# Antibody variants against a helical surface of an XRE family regulator

The surface covered by this antibody Fv is a largely polar patch of helices and adjoining loops on a bacterial XRE family transcriptional regulator. All structures and binding effects described here are predictions, and none has been measured.

Target sequence: MANILGEKIRKLRKEKGLTLDKLADLTGSSKSYIWELENKNPPRPSAEKLAKIAEQLETTIEFLLDEGDELSQEDAADARFYRQYRKMDSATKAKVRQIIKLWDEDT

Starting design: VH: QVQLVQSGAEVKKPGASVKVSCKASGYTFTYYYIHWVRQAPGQGLEWMGRIYPGDGDTKYAPRLQDRVTMTRDTSTSTVYMELSSLRSEDTAVYYCARWESDEEDYWGQGTTVTVSS VL: DVVMTQSPLSLPVTLGQPASISCKSSQSLREDNGVSQLNWFQQRPGQSPRRLIYWASNRDSGVPDRFSGSGSGTDFTLKISRVEAEDVGVYYCMQDLQEPYTFGQGTRLEIK

Co-folded model of the target and the binder:
């Protein structure tokens, strides 16, 4: 059986330039557990563990768990951008919105 | 080919500092931990700490934490280990190593540091 | 700190004969998934160390199959099925379960 979760984790980890050991350190996981996730088919990690992994890989839990390819990396990146935007202060949000307006006016 | 090349031998007096360099080549420098391990004459191995060159994150052995600093320069693919307030017991060969759990390890050639009055 | 204790500290062996080195940790190295964070290193005379075994029993790439690791928890063994002249050197166990990482005292393997 394919290990969709593990394949996504390994692909994203390599794209981010993280070794197995570094990802384990960043997520408070054991090195062998991250290897097991990527290369075996263990029980699904806790929601807390998945959230830490998703954070470090700059993606979402929903993308990691999507076995049907309903979500793309682009959709996950958009969701992450929106969450970051919501955390911005009002002045920064206004600057972002103004940049978007300027793009539209230049066309 | 992965290579770690260290700076040359040093002779220091007690109370001084030493800074050993470790230049990496043959792989993406920022993607792998570099560990420092030392070996006093006729003695075993002692882990000193590690650095992740990608973000500069460090961890040090508690025995050395007050005296050791590890840094990196990503533009030259070089890691540095600095040990201050040197004592005669710091006389050792100092190794840098790239090792990861399931990947082949690579070691520098070692740098002899002699601390004598 | 986790204390790693090796025995014997000196191991004279006849060429072609087996060798066995014991390593004991002061606390369990076993993780929840059953894997023990125990490594074996070899240091040949005048050379830098080299890892032979990780996770107690996995050989690194290029390590001859006459080397094998076994054990779990606190008790570990490195075996060489038939000692060759190139095996002369010092062997260290090392734990990387928790920092600081710690080595055993070393076992010096010599040919009789």
């Amino acid at each position: 059986m394919a290990n969709i979760l593990g394949e996504k984790i390994r692909k994203l980890r390599k794209e981010k330039g993280l070794t197995l050991d570094k990802l384990a350190d960043l997520t408070g996981s054991s090195k062998s557990y991250i290897w097991e996730l990527e290369n075996k088919n263990p029980p699904r990690p806790s929601a807390e563990k998945l959230a830490k992994i998703a954070e470090q890989l700059e993606t979402t839990i929903e993308f990691l768990l999507d076995e049907g390819d309903e979500l793309s990396q682009e959709d996950a990146a958009d969701a992450r951008f929106y969450r970051q935007y919501r955390k911005m202060d009002s002045a920064t949000k206004a600057k972002v919105r103004q940049i978007i307006k300027l793009w539209d006016e230049d066309t | 080919q992965v290579q770690l090349v260290q700076s040359g031998a040093e002779v220091k007096k007690p109370g001084a500092s030493v800074k050993v360099s470790c230049k990496a080549s043959g792989y993406t420098f920022t993607y792998y931990y570099i560990h420092w391990v030392r070996q006093a004459p006729g003695q075993g191995l002692e882990w000193m700490g590690r650095i992740y060159p990608g973000d500069g994150d460090t961890k040090y052995a508690p025995r050395l934490q007050d005296r050791v600093t590890m840094t990196r320069d990503t533009s030259t693919s070089t890691v540095y280990m600095e040990l201050s307030s040197l004592r005669s017991e710091d006389t050792a060969v100092y190794y840098c190593a790239r090792w990861e759990s399931d990947e082949e390890d690579y070691w520098g050639q070692g740098t002899t540091v002699t601390v004598s009055s | 700190d986790v204390v790693m204790t090796q025995s014997p500290l000196s191991l004279p062996v006849t060429l072609g004969q087996p060798a066995s080195i014991s390593c004991k940790s002061s606390q369990s190295l076993r993780e929840d998934n059953g894997v023990s964070q125990l490594n074996w290193f070899q240091q040949r005379p005048g050379q830098s160390p080299r890892r032979l075994i990780y996770w107690a029993s996995n050989r690194d790439s290029g390590v001859p199959d006459r080397f094998s690791g076994s054990g779990s928890g606190t008790d570990f063994t490195l075996k060489i099925s038939r000692v060759e002249a190139e095996d002369v050197g010092v062997y260290y166990c090392m734990q990387d379960l928790q920092e600081p990482y710690t080595f055993g005292q070393g076992t010096r393997l010599e040919i009789k």

Numbering is sequential along each chain. Antibody residues are marked heavy or light, and unmarked residues belong to the target. At the start, the heavy chain covers Gly17, Thr19, Asp21, Lys22 and Asp25, while the light chain meets Ser30, Lys31, Ser32, Trp35 and Glu36. Each variant is built on the running best, initially the starting design, and compared with it.

(1) Heavy Tyr33Arg/light Tyr101Lys is predicted to impair binding severely. Heavy Tyr33 ordinarily rests against Asp21 and Lys22 and hydrogen-bonds to Asp25, while light Tyr101 hydrogen-bonds to Lys31. The variant cannot be placed reliably, so its contacts are unknown. Replacing two aromatic rings with positive charges beside target lysines is a plausible cause, and neither mutation is kept.

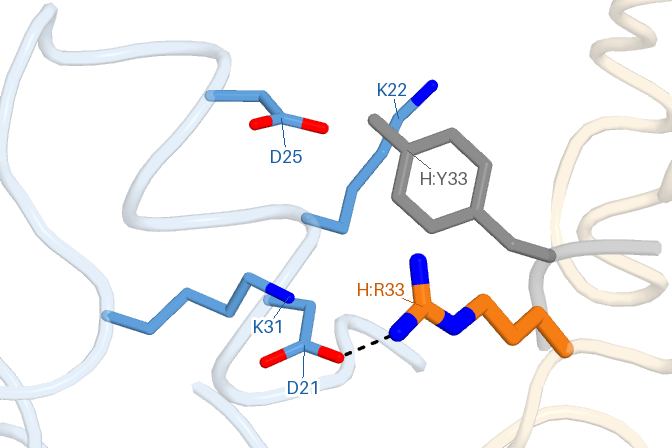
Heavy Tyr33Arg beside Asp21, Lys22, Asp25 and Lys31, with the old side chain gray, the new one orange and target residues blue. Only one of the repeated predictions is pictured each time, with dashes for its possible hydrogen bonds; some don't hold up in repeat predictions, and the text doesn't count them.

(2) With heavy Tyr32Arg/heavy Tyr33Ile, predicted affinity falls sharply. These adjacent CDR-H1 tyrosines cover Thr19, Asp21 and Lys22, and no dependable model of the complex emerges without them. Isoleucine cannot supply the hydrogen bond to Asp25, although either mutation could be responsible. The starting design stands.

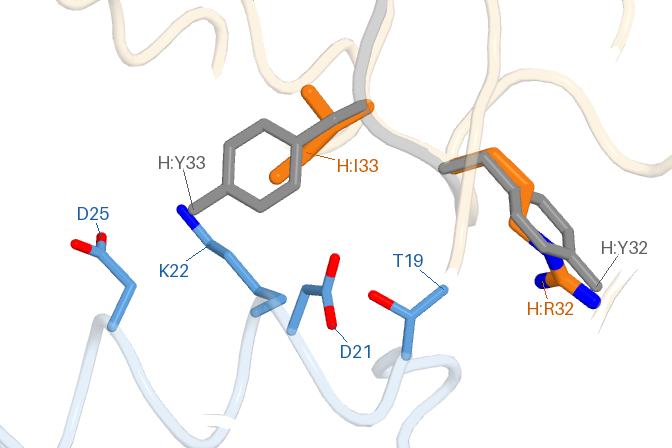
Heavy Tyr32Arg/heavy Tyr33Ile with Thr19, Asp21, Lys22 and Asp25.

(3) Heavy Tyr31His/heavy Asp55Glu leaves predicted affinity essentially unchanged. Histidine lies against Gly17 as the tyrosine does, and glutamate preserves the salt bridge to Lys22. Each replacement appears to do the job of its predecessor, and neither is adopted.

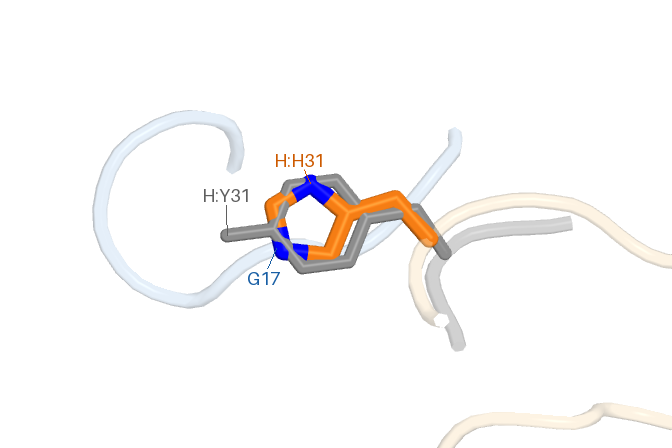
Heavy Tyr31His next to Gly17.

(4) Heavy Tyr31Ser/light Asp96Tyr is predicted to improve binding. The small CDR-H1 serine replaces ring packing with a hydrogen bond to the Gly17 backbone, which has no side chain to shield it. In CDR-L3, tyrosine gives up the salt bridge to Lys31, instead lying along that lysine and hydrogen-bonding to Asp21. Nearby, Asp25 loses both its salt bridge with heavy Arg50 and its close approach to the like-charged heavy Asp57. The contributions cannot be separated, and both mutations enter the running best.

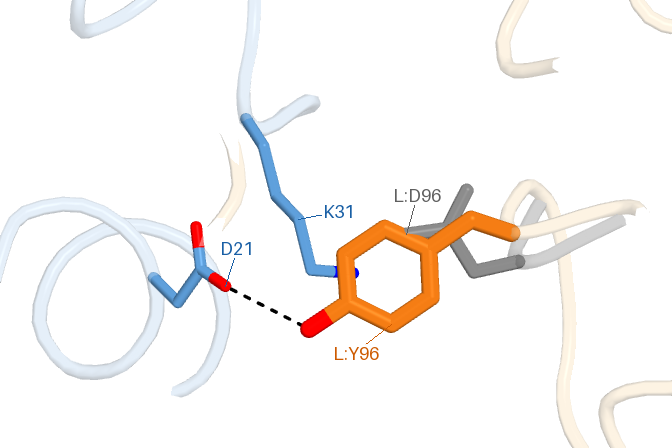
Light Asp96Tyr with Asp21 and Lys31.

(5) The variant heavy Ser31Ala/light Tyr101Trp is inferior by the score. Alanine still touches Gly17 but has no hydroxyl for its backbone, while tryptophan loses the hydrogen bond to Lys31 and finds no stable contact. Removing two polar interactions with little in return may explain the decline. The pair is dropped.

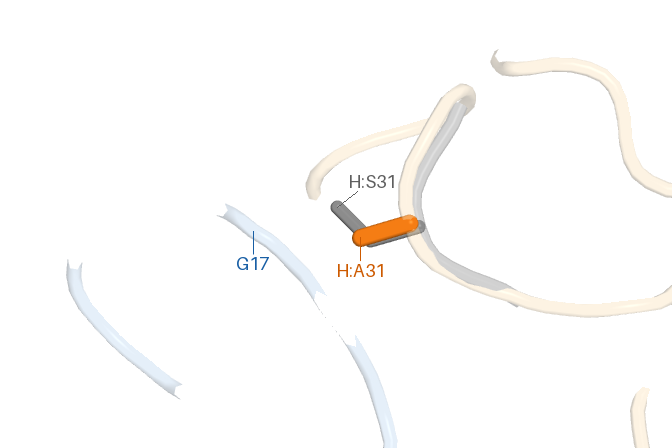
Heavy Ser31Ala next to Gly17.

(6) Heavy Tyr52Phe/light Val35Leu lowers predicted affinity and is not retained. The CDR-H2 phenylalanine stays against Lys22 but surrenders the hydrogen bond to the Gly17 backbone without gaining packing partners. Leucine extends its contact from Ser32 to Trp35, while heavy Glu100 and light Tyr96 lose hydrogen bonds to Asp21. The extra packing apparently fails to offset these losses.

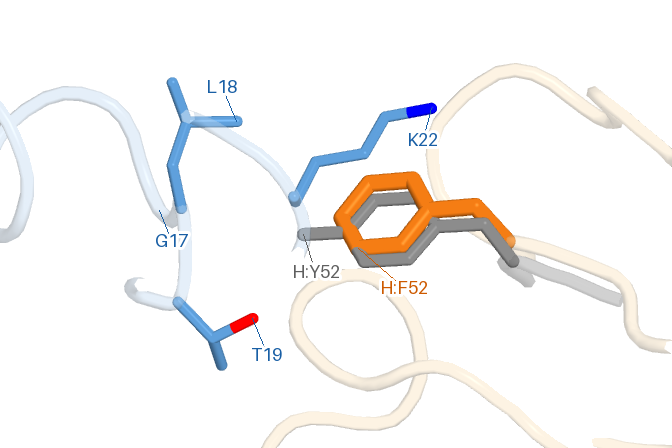
Heavy Tyr52Phe among Gly17, Leu18, Thr19 and Lys22.

(7) For heavy Tyr33Leu/heavy Arg50Gly, predicted affinity falls steeply. Neither new residue keeps a consistent hold on the target, and light Tyr101 loses its hydrogen bond to Lys31. Because the arginine only grazes Asp25 in the running best, the tyrosine's lost packing and hydrogen bond seem the likelier cause, though glycine could also loosen CDR-H2. Both original residues stay.

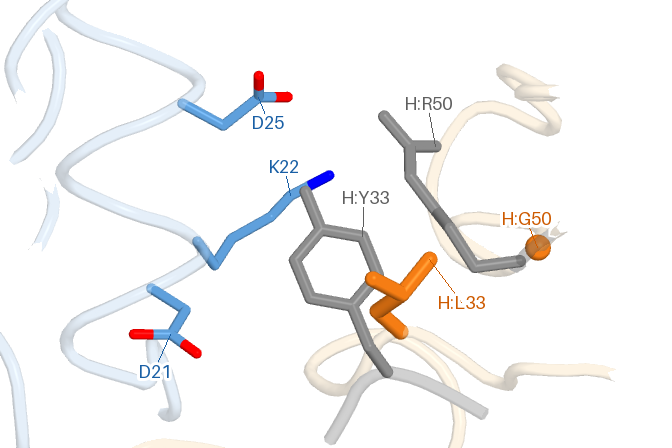
Heavy Tyr33Leu/heavy Arg50Gly with Asp21, Lys22 and Asp25.

(8) Heavy Tyr52Trp/light Glu31Asp is far superior by the score. Tryptophan forgoes the hydrogen bond to Gly17 but spreads across Leu18, Thr19 and Lys22, suggesting that a broad ring suits the nonpolar parts of this patch. The shorter CDR-L1 aspartate keeps its hydrogen bond to Ser32 and touches Ser30 without bonding to it. Light Asn33 gains packing against target Tyr33, and light Trp55 against Lys31, although light Tyr101 loses its bond to that lysine. The gain belongs to the pair, which is carried forward.

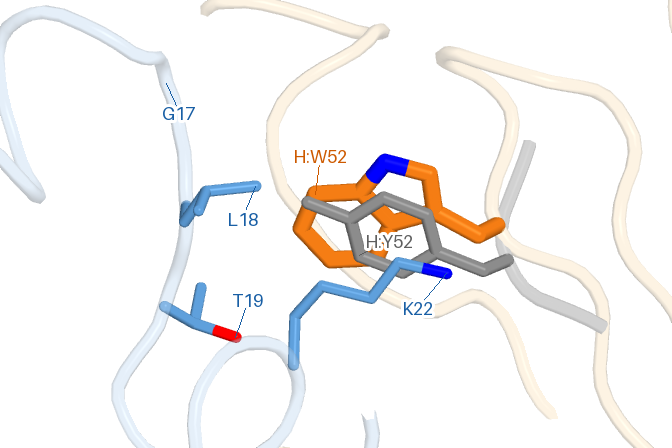
Heavy Tyr52Trp among Gly17, Leu18, Thr19 and Lys22.

(9) Introducing heavy Trp52Glu/light Asn33Thr is predicted to impair binding greatly. Glutamate touches Lys22 without forming a salt bridge and no longer covers Leu18 or Thr19. In CDR-L1, threonine keeps the hydrogen bond to Ser32 but merely rests against Glu36, to which asparagine also bonds. Lost aromatic surface and shorter polar reach may both contribute, and the variant is set aside.

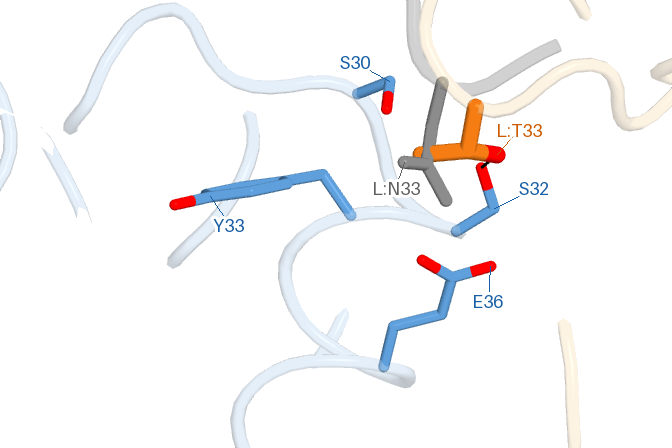
Light Asn33Thr with target Ser30, Ser32, Tyr33 and Glu36.

(10) Heavy Thr30Gln/heavy Glu100Tyr is far inferior by the score and is discarded. The threonine only brushes Gly17, whereas the CDR-H3 glutamate hydrogen-bonds to Thr19 and fits against both Thr19 and Asp21. A bulky ring may not fit there, but the modelled complex is too uncertain to show what either new residue does.

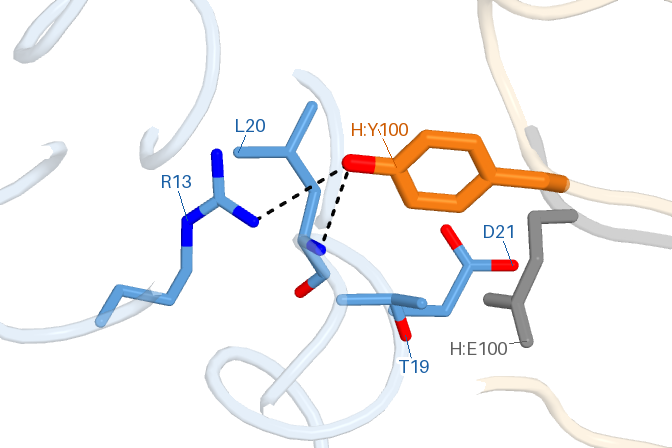
Heavy Glu100Tyr with Arg13, Thr19, Leu20 and Asp21.

(11) Heavy Trp52Leu/heavy Ser101Val brings a large fall in predicted affinity. Leucine retains only a glancing contact with Thr19. The CDR-H3 serine bonds to Asp21 through both backbone and side chain, whereas valine sits against Trp35 instead. Hydrogen bonds to Gly17, Thr19 and Asp25 also disappear, suggesting that the heavy chain's grip loosens broadly. The running best is unchanged.

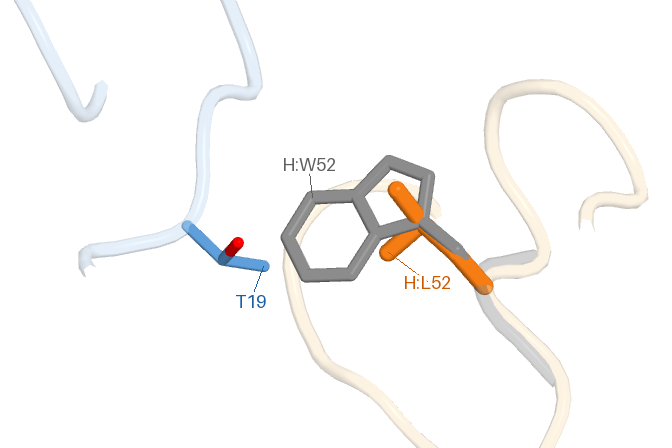
Heavy Trp52Leu beside Thr19.

(12) The combination heavy Asp57Ser/heavy Glu100Thr is predicted to impair binding and is not kept. Threonine removes a negative charge near Asp21 but loses the hydrogen bond to Thr19 and the packing against Asp21. Serine gives up the salt bridge to Lys22, and the bridge from heavy Asp55 goes too. Any relief of repulsion seems to be outweighed.

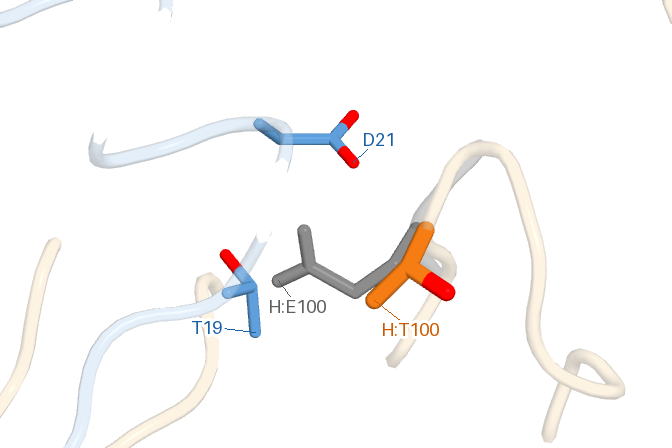
Heavy Glu100Thr with Thr19 and Asp21.

(13) With light Asp31His/light Gln37Leu, predicted affinity falls markedly. The aspartate engages Ser30 and Ser32, while the glutamine lies at the fringe of Lys31 and Ser32. The variant has no trustworthy placement, so a preference of these serines for an acidic partner remains an inference. Neither mutation goes forward.

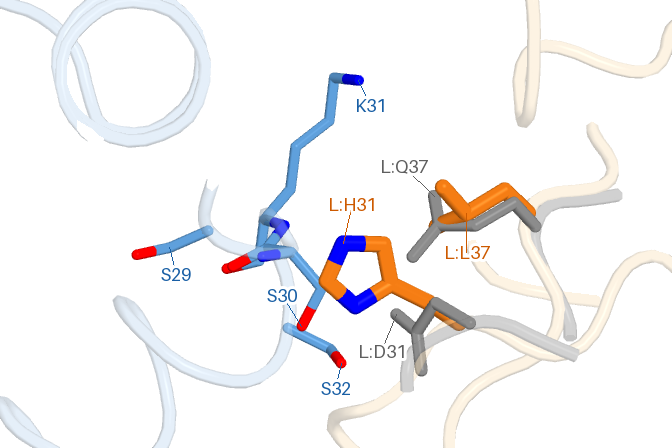
Light Asp31His/light Gln37Leu with Ser29, Ser30, Lys31 and Ser32.

(14) Heavy Ser101Asn/light Tyr101Arg is predicted to impair binding severely. Asparagine loses the serine's hydrogen bonds to Asp21, and light Tyr96 loses its own. Arginine, replacing a tyrosine that now scarcely reaches Lys31, forms a salt bridge with Asp21 but brings positive charge close to that lysine. The bridge appears a poor substitute for the hydrogen bonds, and the running best stands.

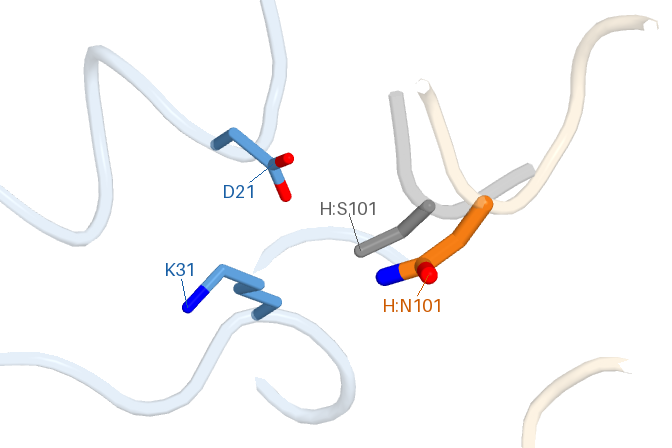
Heavy Ser101Asn with Asp21 and Lys31.

(15) The variant light Asp31Tyr/light Asn33Lys is much inferior by the score and is dropped. The antibody docks differently, with tyrosine against Leu18 and bonded to the Gln56 backbone, and lysine without a lasting partner. The original residues' hydrogen bonds to Ser32 and Glu36 are gone, which suggests that they help to orient the antibody.

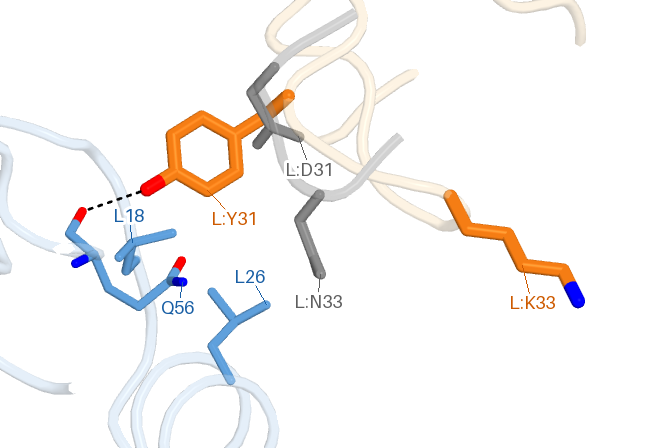
Light Asp31Tyr/light Asn33Lys with Leu18, Leu26 and Gln56.

(16) For heavy Glu100Thr/light Gln37Tyr, predicted affinity falls. Threonine again touches Thr19 without bonding to it. Tyrosine adds packing against Lys31 and Ser32 and hydrogen bonds to the latter, yet heavy Tyr33 loses its bond to Asp25. The decline shared with variant 12 casts suspicion on the threonine, though neither variant isolates it. The pair is not adopted.

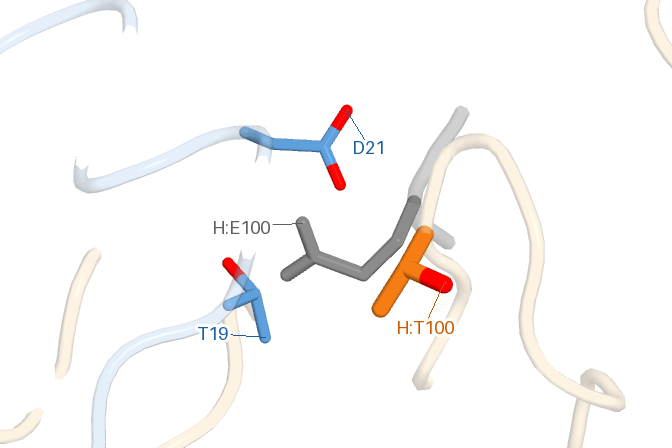
Heavy Glu100Thr beside Thr19 and Asp21.

(17) Heavy Asp57Glu/light Tyr96Asp is about level with the running best by the score and does not replace it. Glutamate keeps the salt bridge to Lys22 but approaches the like-charged Asp25. The restored aspartate trades tyrosine's hydrogen bond to Asp21 for a salt bridge and a backbone hydrogen bond to Lys31. Asp25 gains a bridge to heavy Lys59 and loses its bond to heavy Tyr33, so gains and losses may cancel.

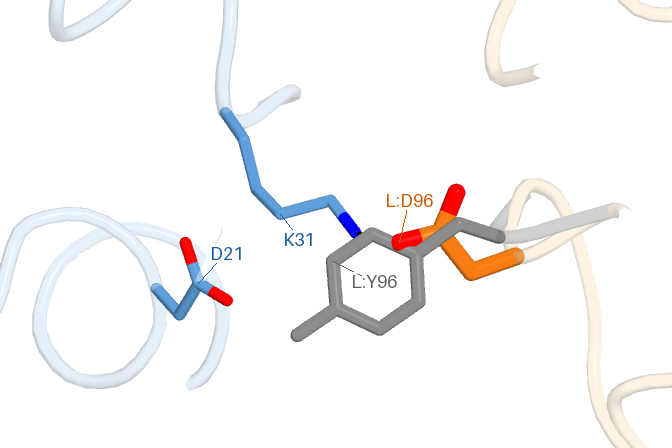
Light Tyr96Asp with Asp21 and Lys31.

(18) With heavy Asp102Thr/light Tyr96Asp, predicted affinity rises, and both mutations are kept. Light Asp96 again replaces the tyrosine's contacts with a salt bridge and a backbone hydrogen bond to Lys31, and heavy Ser101 now bonds to that lysine too. The CDR-H3 threonine gives up aspartate's hydrogen bond and packing with Trp35 and only skims Leu20 and Trp35, so its own contacts do not explain the gain. Fuller coordination of Lys31 may contribute.

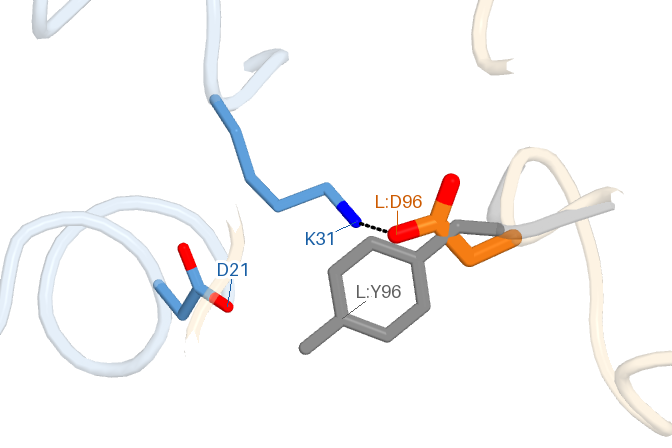
Light Tyr96Asp beside Asp21 and Lys31.

Variant 18 is the best design overall, with a confidently modelled interface and a predicted affinity far above that of the start. It carries heavy Tyr31Ser/heavy Tyr52Trp/heavy Asp102Thr/light Glu31Asp, light position 96 having returned to aspartate.

Final design: VH: QVQLVQSGAEVKKPGASVKVSCKASGYTFTSYYIHWVRQAPGQGLEWMGRIWPGDGDTKYAPRLQDRVTMTRDTSTSTVYMELSSLRSEDTAVYYCARWESTEEDYWGQGTTVTVSS VL: DVVMTQSPLSLPVTLGQPASISCKSSQSLRDDNGVSQLNWFQQRPGQSPRRLIYWASNRDSGVPDRFSGSGSGTDFTLKISRVEAEDVGVYYCMQDLQEPYTFGQGTRLEIK

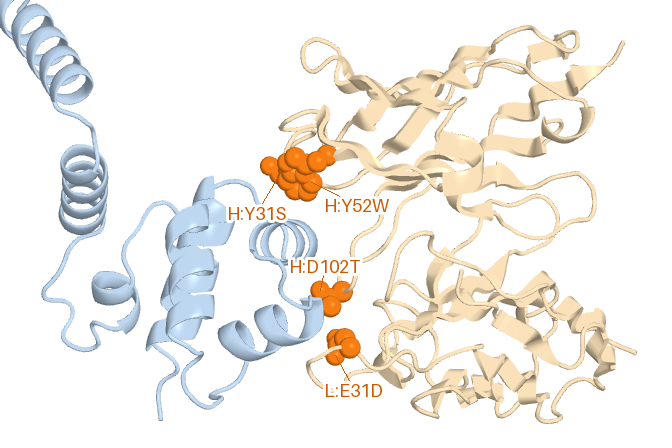
The whole final complex, with the target pale blue, the antibody pale orange and side chains that differ from the start as orange spheres.

Because the mutations come in pairs, the preferences of this target at single positions are inferred. On the heavy chain, the predictions favor aromatic cover surrounded by polar contacts. Heavy position 52 suits a broad tryptophan over Leu18, Thr19 and Lys22, and heavy position 33 a tyrosine that spans Asp21 and Lys22 while bonding to Asp25. Heavy Glu100 supplies a hydrogen bond to Thr19 despite the nearby negative charge, and small serines at heavy positions 31 and 101 bond to the Gly17 backbone and Asp21, respectively. An acid at heavy position 55 pairs with Lys22, and heavy Arg50 pairs with Asp25 in the final model.

On the light chain, the predictions favor short polar residues, with light Asp31 and light Asn33 together facing Ser30, Ser32 and Glu36. Light position 96 engages Lys31, as aspartate in the final design, although tyrosine also serves. The predictions argue against nonaromatic residues at heavy positions 33 and 52, tyrosine or threonine at heavy position 100, larger side chains at heavy position 101, rings at light position 31, and new positive charges beside Lys22 or Lys31.